The target is a GntR family transcriptional regulator from Bifidobacterium.

Target sequence: MTFSIDHASPIPAFDQISMQIDGLIRSGLLEPGTELPSIRRLSQDLNVSTGTVRHAYAELESRGLIITSPGRAARVAPKSKMSCDVLAAIQCLVEAARKKNVDLNATQSVLTTMWSMR

Starting nanobody, numbered sequentially along the chain: QVQLQESGGGLVQPGGSLRLSCAASGSSFRIYEMGWYRQVPGKERELVATITSGGSTYFADSARGRFTISRGNAKNTVYLQMNNLKPEDTAVYYCWSFGLSGGLTPTWGQGTQVTVSS

A model of the two together, with the target as the first chain:
């Protein structure tokens, strides 16, 4: 699993950070209670502004995925993991797509279309 | 990429002690947090203890007071001292790290068996 900021992407840097951490939390790869790095340290490591990281953490907090408090590091919130049934279905999709060499973009396009259907 | 190697597991009598160690290695990585999870077959992994790069520690209720977690001098080694072991502590213990290694990712070790029985 790899994450880096794509500065050529139309997606703002803070959205890229929040989307990646959101996925790690909802998939259970970051378990409840896990401490996130400080805004300063993550901004240095990703080579983005502290404002960018602060904005990403604010987005995660607004989604209920992390808990922040004064003087304390941000932590992954309780009950933040996606349901086991949905995760199992997603894992099966990813495995099938990879086995048939269907890339992420194609998988996302089909998923988006099907989501819109009734 | 980060690789984690656990050691120190084994068979111990109730009331005994074990010290688990875990060393992180690889190229171009930074660790924000390390720790230990455990898994009894058929159950989900559960947190035991974590320690941040800054030295802050966290313990599950089942471990608090009996276990201590510390970092080695090299920063990329973590130790779990387990005292007054009980049969319910029997599990596979996994070293875990969260950090930056080509991306913002968690990493798991291969696991070491701890067995507490007479």
């Amino acid at each position: 699993m790899t994450f880096s900021i794509d500065h050529a992407s139309p997606i703002p840097a803070f959205d890229q950070i929040s989307m990646q951490i959101d996925g790690l939390i909802r998939s259970g790869l970051l378990e409840p209670g896990t401490e996130l790095p400080s805004i300063r340290r993550l901004s240095q490591d990703l080579n983005v502004s502290t404002g960018t990281v602060r904005h990403a953490y604010a987005e995660l907090e607004s989604r209920g995925l992390i808990i922040t408090s004064p003087g304390r590091a941000a932590r992954v919130a309780p009950k933040s993991k996606m349901s086991c049934d949905v995760l199992a279905a997603i894992q099966c999709l990813v495995e099938a797509a990879r086995k048939k060499n269907v890339d992420l973009n194609a998988t996302q396009s089909v998923l988006t279309t099907m989501w819109s259907m009734r | 990429q980060v690789q984690l190697q656990e050691s120190g597991g084994g068979l111990v009598q109730p009331g005994g002690s074990l010290r688990l160690s875990c060393a992180a290695s690889g190229s171009s990585f930074r660790i924000y947090e390390m720790g230990w999870y455990r898994q009894v077959p058929g159950k989900e992994r559960e947190l035991v203890a974590t320690i941040t790069s800054g030295g802050s520690t966290y313990f599950a209720d089942s471990a608090r007071g009996r276990f201590t977690i510390s970092r080695g001098n090299a920063k990329n080694t973590v130790y779990l001292q387990m005292n007054n072991l009980k049969p319910e502590d029997t599990a596979v213990y996994y070293c875990w790290s969260f950090g930056l290694s080509g991306g913002l990712t968690p990493t798991w070790g291969q696991g070491t068996q701890v067995t507490v029985s007479s």

All structures and effects on binding described here are computed, and none has been measured.

## Trial 1: Tyr58→Lys

Tyr58, in CDR2 of the nanobody, only grazes the target's Gly33. With lysine in its place, predicted affinity is higher, and the variant becomes the incumbent. Lys58 makes a hydrogen bond to the Gly33 backbone. In CDR3, Leu104 gains a backbone hydrogen bond to the target's Gln20, and Pro106 settles against the target's Leu24. A flexible amine probably suits the exposed carbonyls of the Gly33 loop better than a rigid ring does.

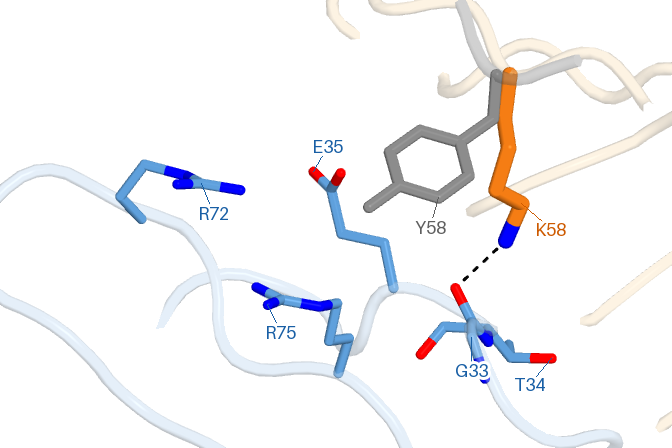
Tyr58→Lys near the target's Gly33, Thr34 and Glu35, with the old side chain in gray, the new one in orange and target residues in blue. These views use one predicted model apiece and draw its polar contacts as dashes; only those that persist from model to model count as bonds in the text.

## Trial 2: Ser28→Asp/Gly103→Leu

The binder's Ser28, in CDR1, has no lasting contact with the target, and Gly103, in CDR3, brushes the target's Gln20. Predicted affinity falls sharply for the pair, and neither mutation is kept. The variant has no reliable docked position. Leucine could crowd Gln20 or restrict a turn that needs glycine, but this trial alone cannot separate the two mutations.

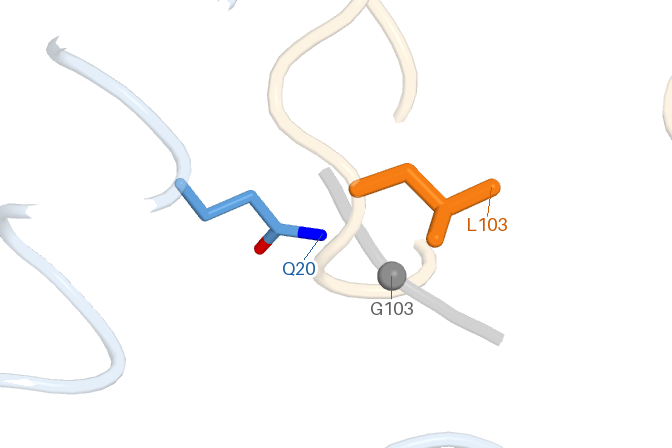
Gly103→Leu beside the target's Gln20, with the variant overlaid on the incumbent's pose.

## Trial 3: Pro106→Leu

Pro106 of CDR3 rests against the target's Leu24 and Leu29. Leucine here is expected to reduce affinity, so proline stays. The complex can no longer be modelled with confidence. Although the neighbours are hydrophobic, leucine may reach too far for the available space, or leave the backbone too free.

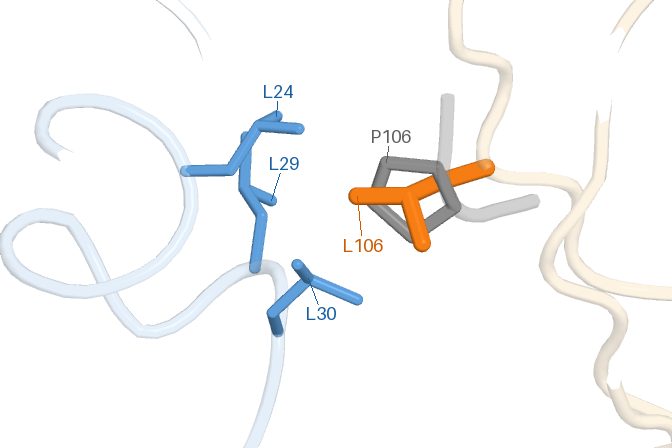
Pro106→Leu with the target's Leu24, Leu29 and Leu30.

## Trial 4: Ser28→Asp

This time the CDR1 mutation is made alone, at a serine with no stable partner on the target. Predicted affinity is essentially unchanged, and the incumbent stands. Asp28 lies against the target's Met1, to no evident benefit. Since aspartate is tolerated in this background, the loss in trial 2 probably came from Gly103→Leu or from the combination.

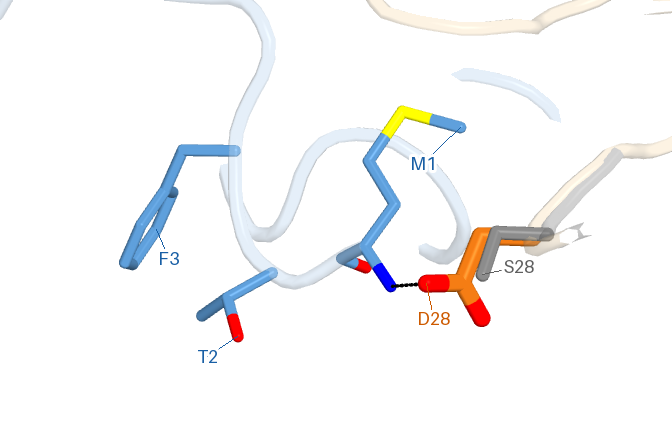
Ser28→Asp near the target's Met1, Thr2 and Phe3.

## Trial 5: Thr52→Ile

In CDR2, Thr52 leans on the target's Glu35. Predicted affinity is lower with isoleucine, and the mutation is dropped. Ile52 still meets Glu35, and the binder's Pro106 picks up the target's Leu30, so the contacts do not explain the decline. One possibility is that a small polar residue is a better neighbour for a carboxylate than a larger hydrocarbon is.

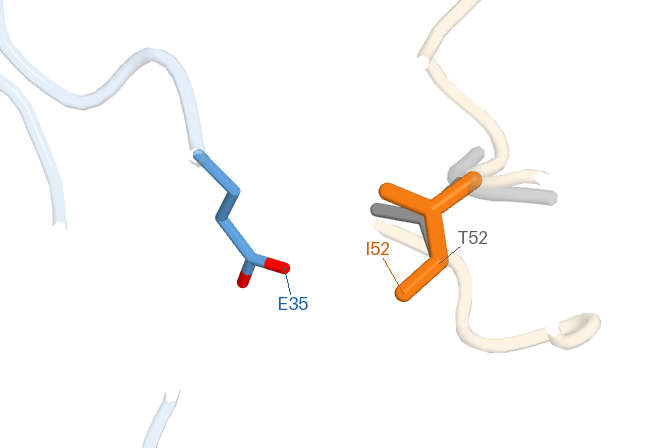
Thr52→Ile next to the target's Glu35.

## Trial 6: Pro106→Val

The CDR3 proline that contacts the target's Leu24 and Leu29 now becomes valine. This is expected to enhance affinity, and the variant takes over as the incumbent. Val106 sits against the target's Leu29 and Leu30. Nearby, the binder's Trp96 gains a hydrogen bond to the Leu29 backbone and a contact with Leu30, while its Phe98 reaches Leu24.

Proline's rigidity is therefore dispensable. Read alongside trial 3, the result suggests that a compact hydrophobic side chain lets CDR3 nestle into this leucine patch, whereas a longer one fits poorly.

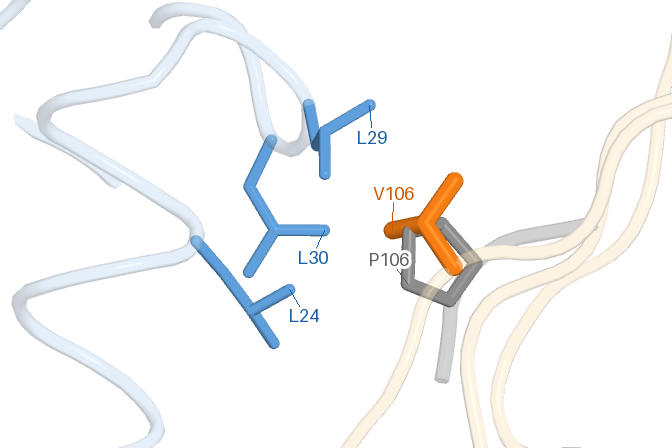
Pro106→Val with the target's Leu24, Leu29 and Leu30.

## Trial 7: Gly102→Ile

Gly102 of CDR3 forms a main-chain hydrogen bond with the backbone of the target's Ser4. With isoleucine, predicted affinity holds about level, and glycine is retained. The hydrogen bond disappears, and Ile102 only skims the target's Phe3 and Ser4. That bond seems to contribute little, or its loss is offset by the added side chain.

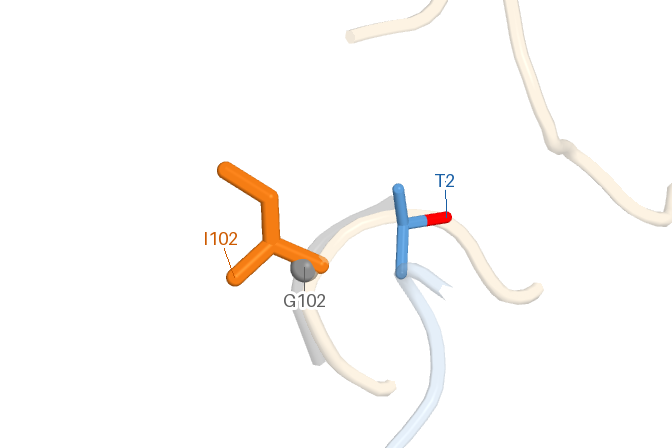
Gly102→Ile near the target's Thr2.

## Trial 8: Leu100→Asn

Leu100, in CDR3, lies against the target's Phe3, Asp45 and Leu46. Predicted affinity falls steeply with asparagine, so the incumbent is unchanged. Asn100 keeps only faint contact with Asp45 and Leu46. Elsewhere in the binder, Trp96 loses the target's Leu30, Phe98 loses Leu24, and Arg30 shifts its packing from Asp45 to Arg41. Asparagine is close to leucine in shape but polar, which suggests that a nonpolar residue here anchors the loop and helps seat its neighbours.

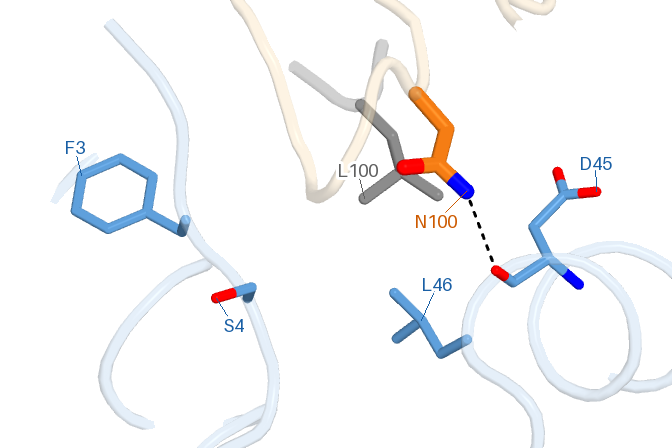
Leu100→Asn among the target's Phe3, Ser4, Asp45 and Leu46.

## Trial 9: Tyr32→Asp

The binder's Tyr32, in CDR1, nests among the target's Pro37, Arg41, Leu42 and Asp45, and hydrogen-bonds to Asp45. Aspartate is expected to reduce affinity greatly and is not adopted. No dependable binding geometry emerges. The mutation removes the ring and brings a negative charge close to Asp45, costs that apparently outweigh any attraction to Arg41.

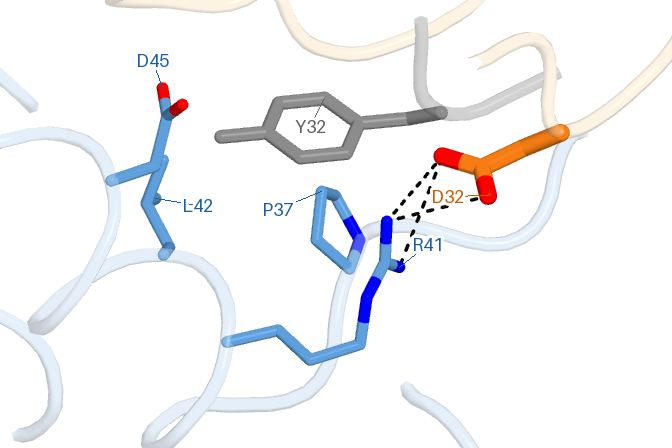
Tyr32→Asp with the target's Pro37, Arg41, Leu42 and Asp45.

## Trial 10: Leu100→Arg

Arginine replaces the CDR3 leucine that touches the target's Phe3, Asp45 and Leu46. Predicted affinity is much lower, and leucine remains. The nanobody's placement becomes uncertain, even though arginine could in principle pair with Asp45. Together with the asparagine result, this implies that the hydrophobic surface of Phe3 and Leu46 matters more to this position than the nearby charge does.

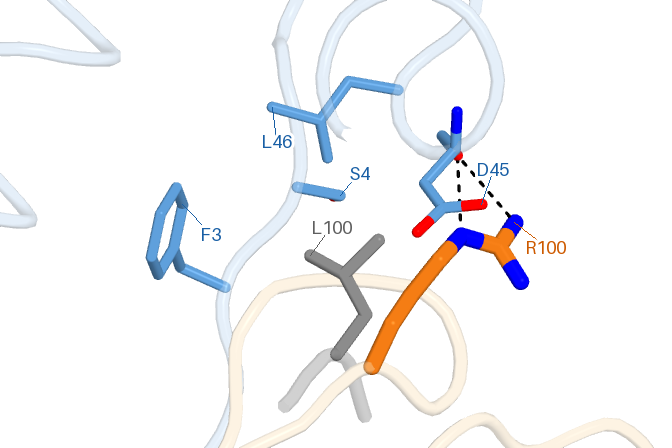
Leu100→Arg among the target's Phe3, Ser4, Asp45 and Leu46.

## Trial 11: Phe29→Met

The binder's Phe29, in CDR1, makes glancing contact with the target's Phe3. Methionine leaves predicted affinity about where it was, and the incumbent carries on. Met29 has no persistent contact with the target, so the light touch between the phenylalanines appears to count for little.

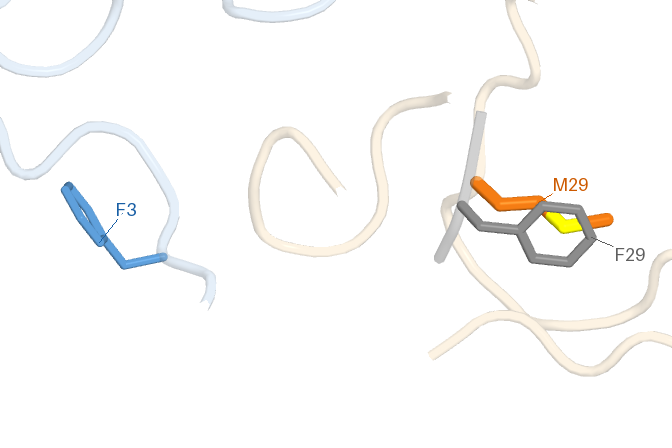
Phe29→Met near the target's Phe3.

## Trial 12: Tyr32→Arg

Arginine takes the place of the CDR1 tyrosine, which contacts the target's Pro37, Arg41 and Leu42 and hydrogen-bonds to Asp45. Predicted affinity falls a long way, and tyrosine is kept. The modelled complex has no trustworthy arrangement. A positive charge might complement Asp45, but it would also sit beside Arg41. With both charges now disfavored, the site seems to need the neutral ring.

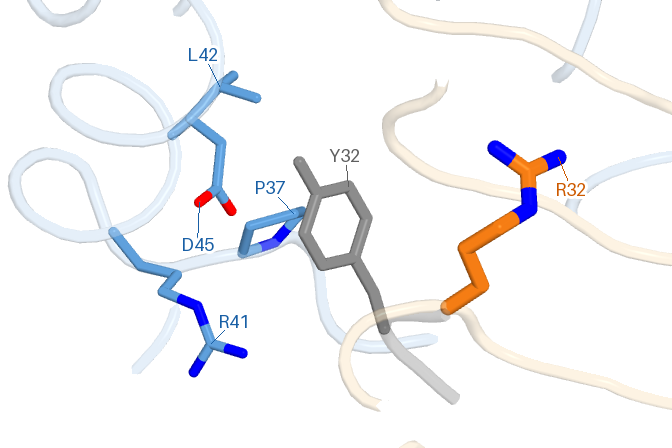
Tyr32→Arg with the target's Pro37, Arg41, Leu42 and Asp45.

## Trial 13: Lys58→Ser/Phe98→Ser

In the incumbent, Lys58 of CDR2 lightly touches the target's Pro32, Gly33 and Thr34, while Phe98 of CDR3 presses against Leu24, Leu30, Leu36 and Pro37. The two serines together are expected to reduce affinity severely, and both are discarded. The variant cannot be placed on the target with any certainty. Stripping the phenyl ring from a broad hydrophobic patch is the likelier cause, though neither mutation is tested alone.

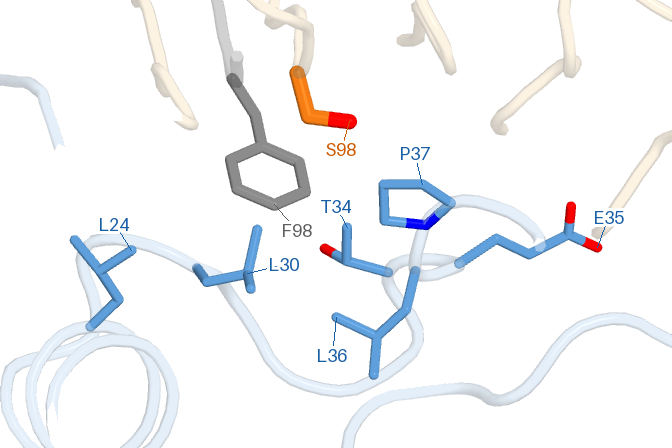
Phe98→Ser with the target's Leu24, Leu30, Leu36 and Pro37.

## Trial 14: Tyr32→Leu

Leucine is substituted for the CDR1 tyrosine that spans the target's Pro37, Arg41, Leu42 and Asp45. Predicted affinity is far lower, and the incumbent stays. Leu32 holds on to Pro37 alone, the hydrogen bond to Asp45 is gone, and the nanobody shifts on the target. The binder's Arg30 loses both its packing and its salt bridge with Asp45, and Thr52 parts from the target's Glu35.

Hydrophobicity alone is evidently not enough. All the replacements tried here lack tyrosine's ring and hydroxyl, which probably work together to fill the site and fix the nanobody's orientation.

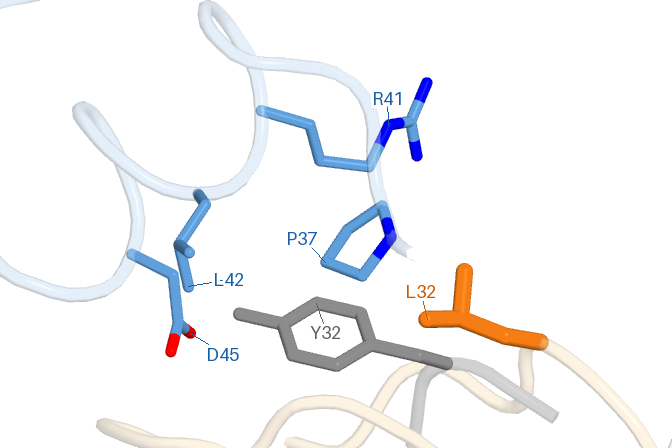
Tyr32→Leu with the target's Pro37, Arg41, Leu42 and Asp45.

## Trial 15: Glu33→Asp/Leu104→Ile

The binder's Glu33, in CDR1, is in marginal contact with the target's Thr34 and Glu35. Leu104, in CDR3, lies along the target's Gln20 and Ile21, with a backbone hydrogen bond to Gln20. Predicted affinity rises, and both mutations pass into the new incumbent.

Asp33 remains just as peripheral, while Ile104 preserves the leucine's interactions and also reaches the target's Ile17. Isoleucine's branching may fit this helix face better, and the shorter acid may ease repulsion from Glu35. The gain cannot be assigned to either mutation alone.

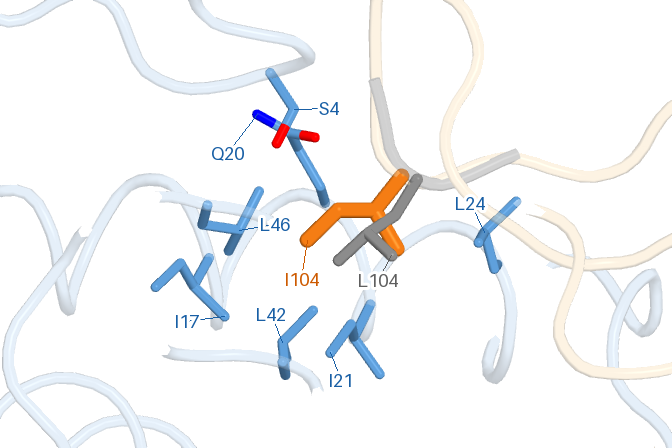
Leu104→Ile near the target's Ile17, Gln20, Ile21 and Leu24.

## Trial 16: Ser28→Asp

The CDR1 mutation from trial 4 is applied to the current incumbent, in which Ser28 rests against the target's Phe3. Predicted affinity is now much lower, so serine is retained. No convincing docked structure is obtained. With position 28 close to an aromatic ring, a carboxylate may be hard to accommodate or keep solvated. A mutation that is neutral in one background can be costly in another.

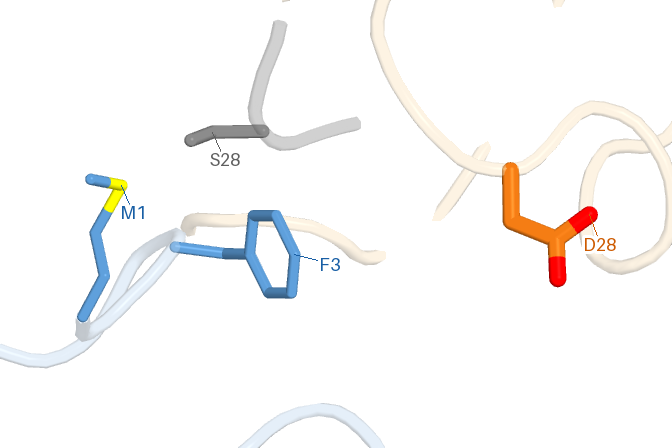
Ser28→Asp near the target's Met1 and Phe3, with the variant overlaid on the incumbent's pose.

## The final design and what the target favors

The best design is the incumbent from trial 15, carrying Glu33→Asp/Tyr58→Lys/Leu104→Ile/Pro106→Val. Its predicted affinity is far higher than that of the starting nanobody, although confidence in the modelled interface is only moderate.

Final sequence: QVQLQESGGGLVQPGGSLRLSCAASGSSFRIYDMGWYRQVPGKERELVATITSGGSTKFADSARGRFTISRGNAKNTVYLQMNNLKPEDTAVYYCWSFGLSGGITVTWGQGTQVTVSS

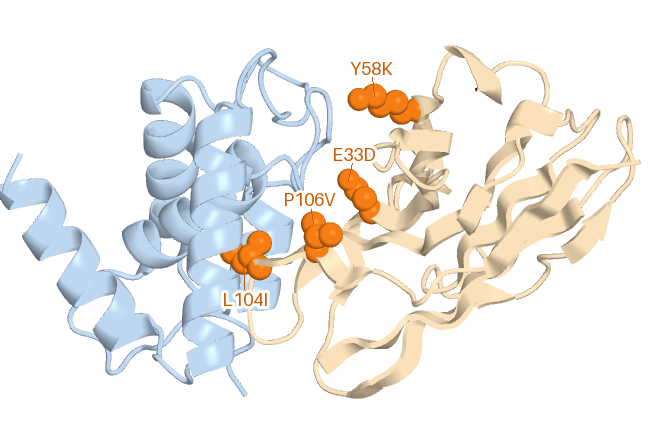
The whole final complex, with the target in pale blue, the binder in pale orange and the side chains that differ from the start as orange spheres.

The predictions favor a hydrophobic CDR3 whose side chains closely match the target's surface. Leu100 covers the target's Leu46, Ile104 lies along Ile17, Gln20 and Ile21, and compact Val106 fits against Leu24, Leu29 and Leu30. The binder's aromatic Phe98 spans the target's Leu24, Leu30, Leu36 and Pro37, with Trp96 and the framework's Trp108 alongside. The evidence for Phe98 and Ile104 comes from contacts and paired mutations, so it is less direct.

Beside this patch, the predictions strongly favor tyrosine at binder position 32, with its ring against the target's Pro37, Arg41 and Leu42 and a hydrogen bond to Asp45. Polar residues suit the rim: the binder's Arg30 pairs with Asp45, Ser53 hydrogen-bonds to Arg41, Thr52 meets Glu35, and Lys58 reaches the backbone of the target's Pro32. Binder positions 29 and 102 each tolerate the one substitution tried.

The changes to avoid, according to the predictions, are polar or charged residues at binder position 100, loss of the tyrosine at 32, a longer side chain such as leucine at 106, isoleucine at 52, and aspartate at 28 once that position lies against the target's Phe3. Bulk at 103 and a small polar residue at 98 are also suspect, though each was tried only with another mutation.